# A minibinder against ferrous iron transport protein A

Let's begin with a tryptophan. It is the largest side chain at our site on ferrous iron transport protein A, and its indole ring offers both a broad nonpolar face and a hydrogen-bond donor. Around it lie short stretches of strand and loop, mixing small, hydrophobic and charged residues.

Here is the target: MLKEVTTHTTRIRAISQLHRGDEIEARLSVGPAYDDVVIRRGQVQETAPGIGVVWIMDHASGMRKAINTDECSVWRVA

And here is the starting binder, 87 residues long: GPGYVYAKTKKEAEKLAKELKELLKIDFELEVFKKKDGSLVYNVNAKSEKDLDEVIKEMEKNGLIDLEKAEIYMADGTTAAIKVPKN

Folding the sequences together gives this model.
């Protein structure tokens, strides 16, 4: 029996609100007529608030990836 | 070329980063971000602290960064984000 899980996400506007272990998505806006595109998903490992960077363990690659918060929005996954 | 300390654009920096990866034959990732203030950030993800150091030294040698002016942020001993001020 498969149970469908509804995922809730919350927009994070300040990197200081992120903690190690948080599950996040990085989303890119591709136009006003389109939904944002999730470009990365992963667990937060470190942050560098002073330069607007979040490091995650990227689920797709299994590698550490950097997120430039100037280019995308960050959403915490509940 | 003489007269360049570092790349002026994201595309120029990405081209130099690809050339650097071919030159070093080290397994690393380098990604370039352009910040809203016009500065560039290089994210280097290496397999070891030694490899990270070697990549950073080569980046400086090739004019991608100037370590006297750059801001460096570390994620453990193998990953660094290096902010280079707008030229």
């Amino acid at each position: 029996m498969l149970k469908e899980v509804t995922t809730h996400t919350t927009r994070i506007r300040a990197i200081s609100q992120l903690h190690r272990g948080d599950e996040i998505e990085a989303r890119l806006s591709v136009g006003p007529a389109y939904d944002d595109v999730v470009i990365r998903r992963g667990q937060v490992q470190e942050t560098a608030p002073g330069i607007g960077v979040v490091w995650i363990m990227d689920h797709a690659s299994g590698m550490r990836k950097a997120i430039n918060t100037d280019e995308c929005s960050v959403w915490r996954v509940a | 070329g003489p007269g360049y300390v570092y790349a002026k654009t994201k595309k120029e920096a990405e081209k130099l980063a690809k050339e650097l990866k071919e030159l070093l034959k080290i397994d690393f990732e380098l990604e370039v971000f352009k910040k809203k203030d016009g500065s560039l950030v290089y994210n280097v993800n290496a397999k070891s602290e030694k490899d990270l150091d070697e990549v950073i030294k080569e980046m400086e040698k090739n004019g991608l960064i100037d370590l006297e002016k750059a801001e460096i942020y570390m994620a453990d001993g193998t990953t660094a984000a290096i902010k280079v001020p707008k030229n």

All structures and outcomes here come from computation, with none measured by experiment. Each variant is built on the best design so far and compared with it, and every mutation is in the binder.

The binder presents four strands to the target. Its first strand runs along target K65, A66 and N68 toward D70. The second meets our tryptophan, target W55, while the third and fourth reach across W55 to target A48 and I51 on one side and E46 and R64 on the other.

## The first strand and the surface around target W55

Our first variant combines F33M, K35L and T79S, and it is predicted to bind far more weakly. The model cannot place it reliably, so we have only the old contacts to go on. Binder F33 packs against target A66 and N68, and binder T79 touches target W55 and hydrogen-bonds to R64. Binder K35 hydrogen-bonds to target N68 and the backbone of I51 and G52, and forms a salt bridge with D70. Leucine can make none of those polar bonds, which makes it a suspect, but three simultaneous mutations leave the cause open.

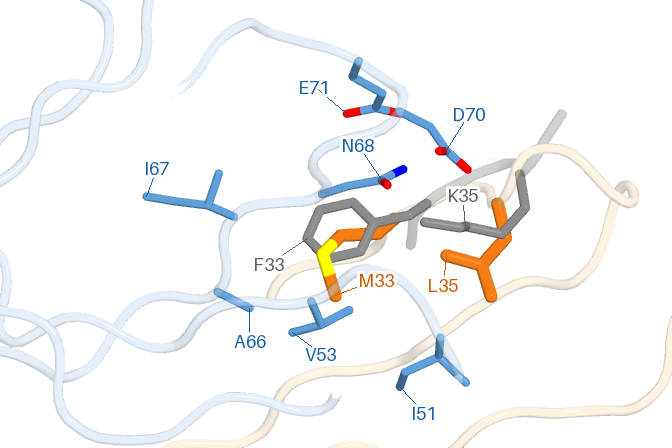
K35L and F33M near target I51, A66, N68 and D70, with old side chains in gray, new ones in orange and target residues in blue. Dashes in these pictures mark polar contacts in a single prediction; the text goes by what most predictions agree on, which may be fewer bonds.

F33H alone is also expected to reduce affinity sharply, and it yields no trustworthy complex. Histidine keeps a flat ring but makes it smaller and more polar. The patch at target A66 and N68 probably prefers a nonpolar partner.

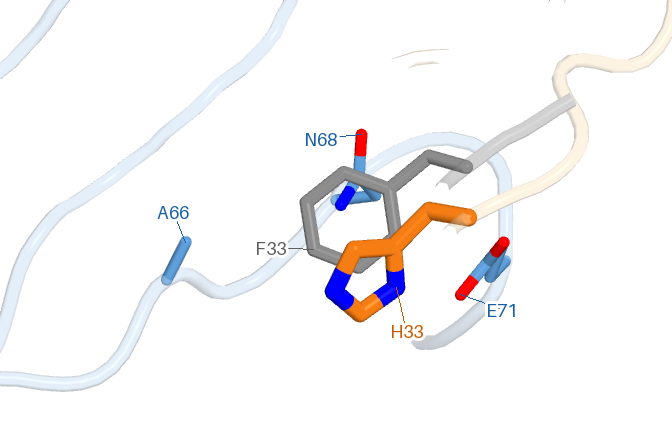
F33H beside target A66, N68 and E71.

On the third strand, Y73R leaves predicted binding about the same. Arginine lies against target A48 and I51 as tyrosine does, presumably using the hydrocarbon part of its chain. Elsewhere, binder F33 gains contact with target V53, and binder V41 and A81 with target I51, to no net benefit. We keep the tyrosine, though its ring appears dispensable.

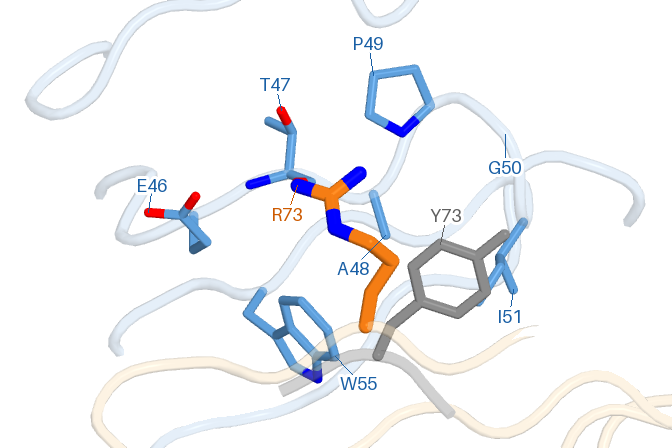
Y73R near target A48, P49, G50 and I51.

With A81E, the binder is much less likely to bind, by the model, and has no dependable placement. The original alanine, on the fourth strand, rests against target W55. Glutamate probably forces extra bulk and a charge into a snug, nonpolar space.

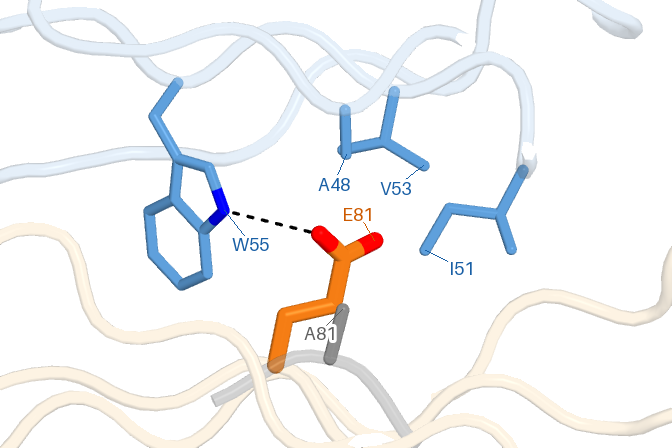
A81E among target A48, I51, V53 and W55.

Next come E31K, N45M and Y73H together, a variant far inferior by the score. In the starting design, binder E31 only grazes target R40 and A66, and binder N45 hydrogen-bonds to the backbone of target R64. The mutations reverse a charge near basic target residues, remove that bonding group and shrink the ring facing target A48 and I51. Without a credible complex, we cannot tell which matters.

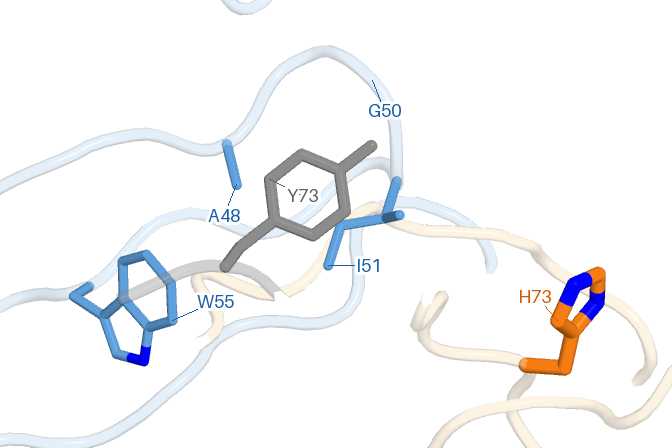
Y73H near target A48, G50, I51 and W55, with the variant superimposed on the earlier design's pose.

## The target's loops and the strands beside them

K35H is predicted to bind more weakly. Histidine touches target I51, but the lysine's hydrogen bonds to target I51, G52 and N68 are gone, along with its salt bridge to D70. This pocket seems to need a long, flexible side chain with a positive tip, and histidine is shorter and mostly neutral.

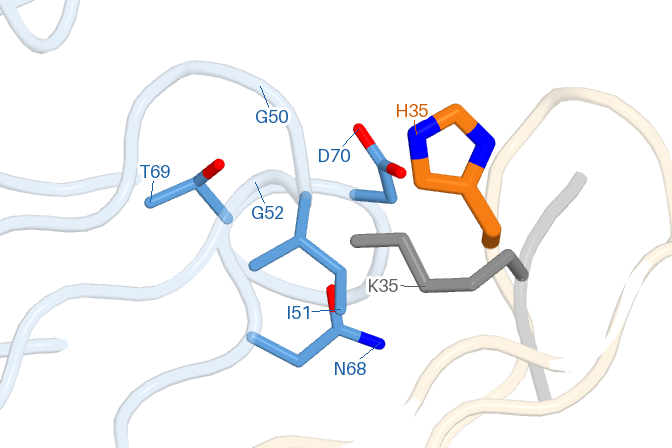
K35H among target I51, G52, N68 and D70.

For Y73P, we expect a large drop in affinity, and the model finds no convincing way to dock it. Proline has little reach toward target A48 and I51. It also lacks a backbone NH and fits poorly within strands, so it may distort the binder's sheet.

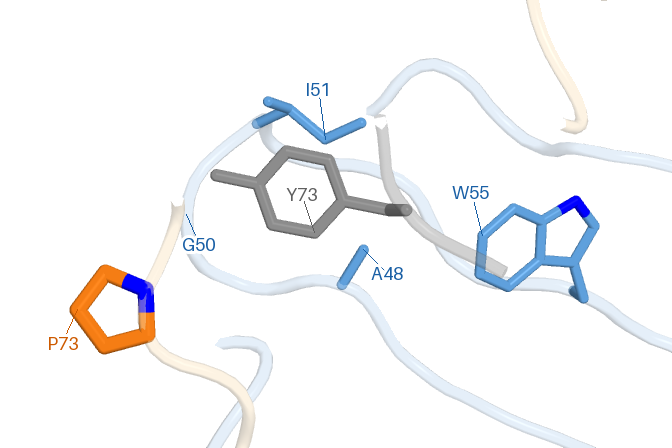
Y73P near target A48, G50, I51 and W55, with the variant overlaid on the earlier design's pose.

Now take F33M by itself: it is predicted to bind more tightly. Methionine keeps the contacts with target A66 and N68 and adds V53. A flexible, nonpolar chain may settle into this patch better than a rigid ring, and the preference for nonpolar chemistry would fit the histidine result. This becomes the best design so far. It also suggests that our first variant suffered from K35L, T79S or the combination.

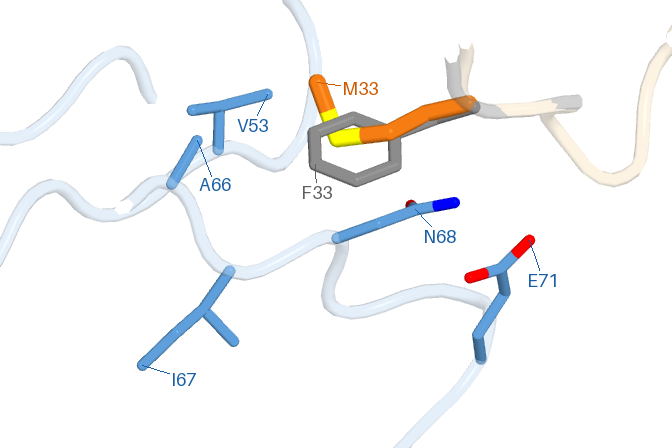
F33M against target V53, A66 and N68.

On that new background, N43A is inferior by the score. Binder N43, on the second strand, hydrogen-bonds to target W55 and touches A66, whereas alanine only rests against W55. The salt bridge from binder E29 to target K65 also disappears. New contacts form, from binder E31 to the backbone of target A66, binder M33 to target I67 and binder N45 to target R64, but they apparently do not cover the loss. The asparagine stays.

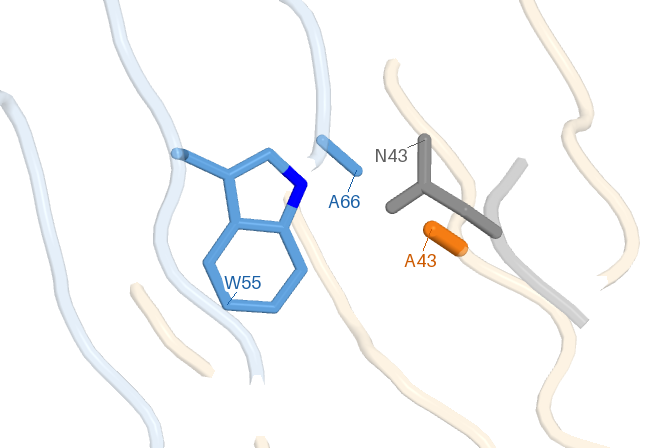
N43A beside target W55 and A66.

K36R makes no real difference to predicted affinity and is not kept. This loop residue touches target D70 and hydrogen-bonds to it through the backbone, with either side chain. Arginine adds a salt bridge to D70, which may be worth little where binder K35 already pairs with that charge.

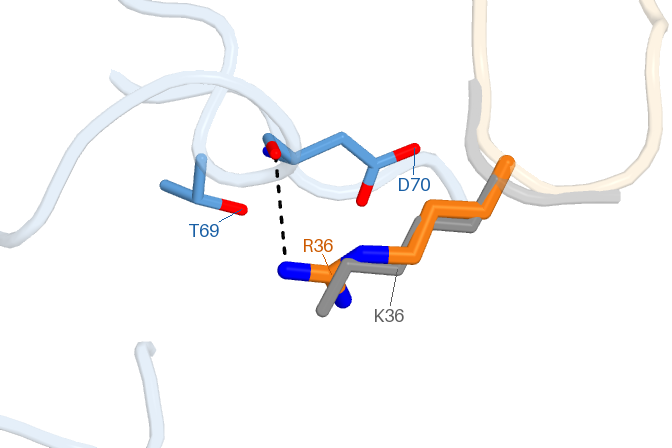
K36R next to target T69 and D70.

The combination V5P, N43A and Y73E is far less likely to bind, by the model, and produces no reliable arrangement. Binder V5 sits in a loop with no lasting target contact, though proline could affect the fold. The other mutations remove the hydrogen bond to target W55 and put a charge beside target A48 and I51. N43A is already unfavorable on this background, but we cannot apportion the larger drop.

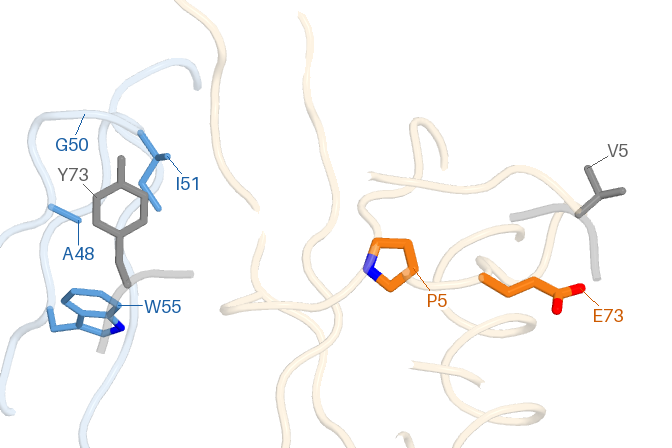
Y73E and V5P, with target A48, G50, I51 and W55 drawn and the variant superimposed on the earlier design's pose.

## The edge near target R64, and the binder's helix

T79M is expected to reduce affinity. Methionine still lies against target W55 and R64, but it cannot make the threonine's hydrogen bond to R64. The salt bridge between binder E29 and target K65 goes too. A small polar side chain seems better suited here than a long, greasy one.

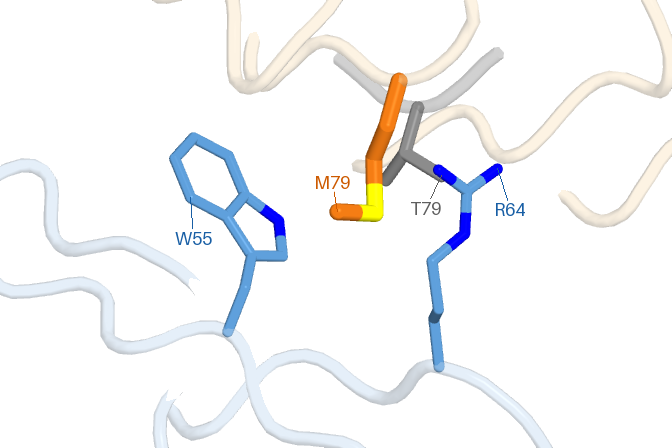
T79M against target W55 and R64.

In the binder's first helix, K10P is roughly level by the score, and we keep the lysine. Its salt bridge to target E71 is lost, and proline makes no consistent contact, while binder E31 gains a salt bridge to target R40. The two may offset each other, or both may matter little.

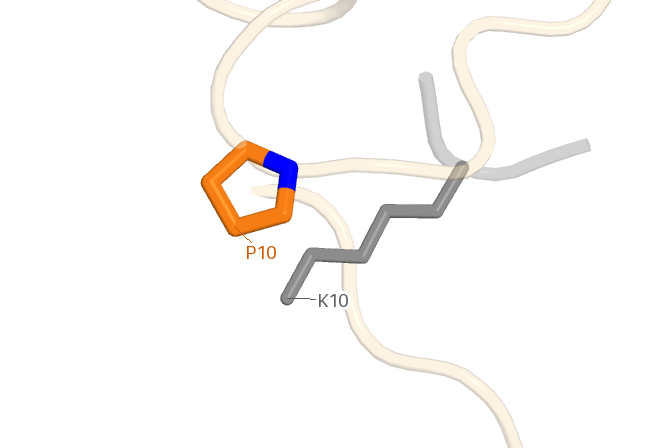
K10P with the old binder overlaid on the new pose, where no target residue is near enough to be shown.

## The third strand and its neighbors

L23K, Y73E and D76S together are predicted to bind more tightly, giving us a new best design so far. Position 23, in the helix, makes no steady target contact before or after. Binder E73 keeps the packing on target A48 and I51, adds P49, and hydrogen-bonds to the backbone of G50 and I51. Binder S76 gives up the aspartate's salt bridge to target R64 and instead touches and hydrogen-bonds to target E46.

The surroundings shift as well. Binder E31 bonds to the backbone of target A66, binder V41 meets target I51, and binder N43 now packs against target W55 without its hydrogen bond. Binder E29 loses its salt bridge to target K65, and binder T79 its packing on target R64. This variant alone cannot tell us which mutation helps.

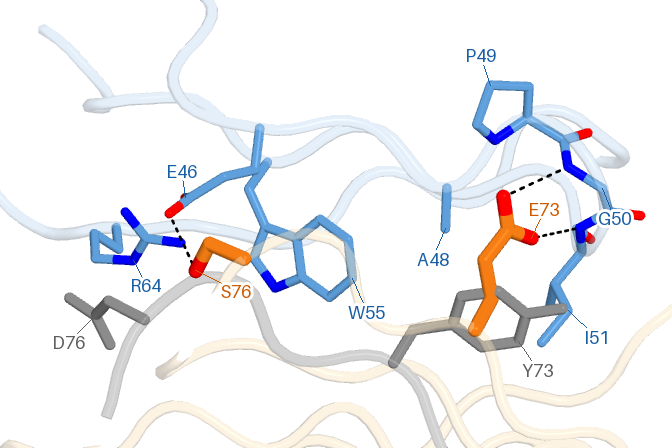
Y73E and D76S, with target E46, A48, P49, G50, I51 and R64.

The reversion E73Y leaves expected affinity essentially unchanged, so the glutamate stays. Tyrosine packs on target A48 and I51 without the backbone hydrogen bonds. Several neighbors switch back, with binder N43 again bonding to target W55 and binder T79 touching target R64. Y73E is therefore not needed for the preceding gain, which points toward D76S or L23K. Serine is the likelier contributor, since it contacts the target and removes a negative charge near target E46, but neither is tested alone.

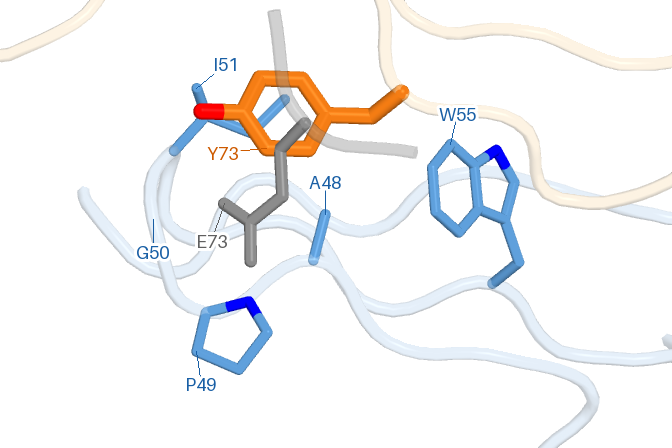
E73Y beside target A48, P49, G50 and I51.

We return to N43A, and this time it is expected to enhance affinity, so we carry it forward. Alanine keeps the contact with target W55 and gives up A66, which binder E31 now packs against. Why the different outcome? Earlier, the mutation cost a hydrogen bond to target W55 and a salt bridge to target K65. On this background both are already absent, so it may simply remove an unsatisfied polar group and let the surfaces fit more closely.

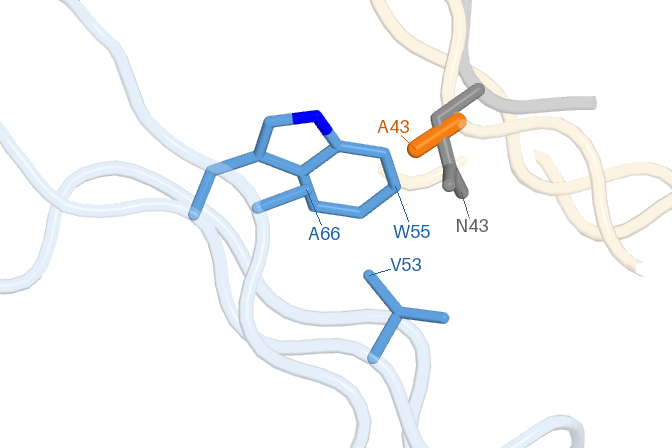
N43A near target V53, W55 and A66.

## What this target wants from a binder

That last variant is the best overall. It carries L23K, F33M, N43A, Y73E and D76S, has a confidently modelled interface, and is predicted to bind far more tightly than the starting design.

Its sequence is: GPGYVYAKTKKEAEKLAKELKEKLKIDFELEVMKKKDGSLVYAVNAKSEKDLDEVIKEMEKNGLIDLEKAEIEMASGTTAAIKVPKN

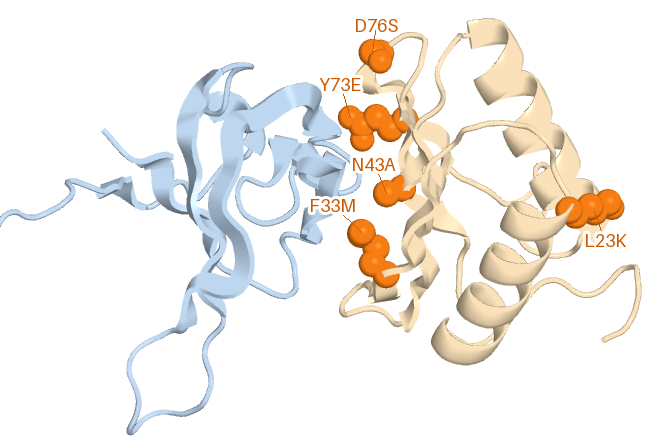
The whole final complex, with the target in pale blue, the binder in pale orange and side chains that differ from the start as orange spheres.

On the binder's first strand, the predictions favor a flexible hydrophobic side chain at position 33, covering target V53, A66 and N68. Next to it they favor lysine at 35, joining the target's I51 and G52 backbone, N68 and D70. Histidine does poorly at both positions.

Around target W55, they favor small side chains. Binder position 81, which ends up against target I51, suits alanine over glutamate. Position 79 suits threonine over methionine, and in the final model it touches target W55 and hydrogen-bonds to E46. Alanine is preferred at binder position 43 only on the background where asparagine no longer bonds to the tryptophan. Serine at binder position 76 is a plausible partner for target E46, though its effect is never isolated.

Binder position 73 needs to reach target A48 and I51, and tyrosine, arginine and glutamate all serve, while proline should be avoided. Extra polar bonds there, or an extra salt bridge from position 36, bring no predicted gain. What the predictions favor is a close fit around the tryptophan and the nearby nonpolar patch, with the lysine's network to the target's loops kept intact.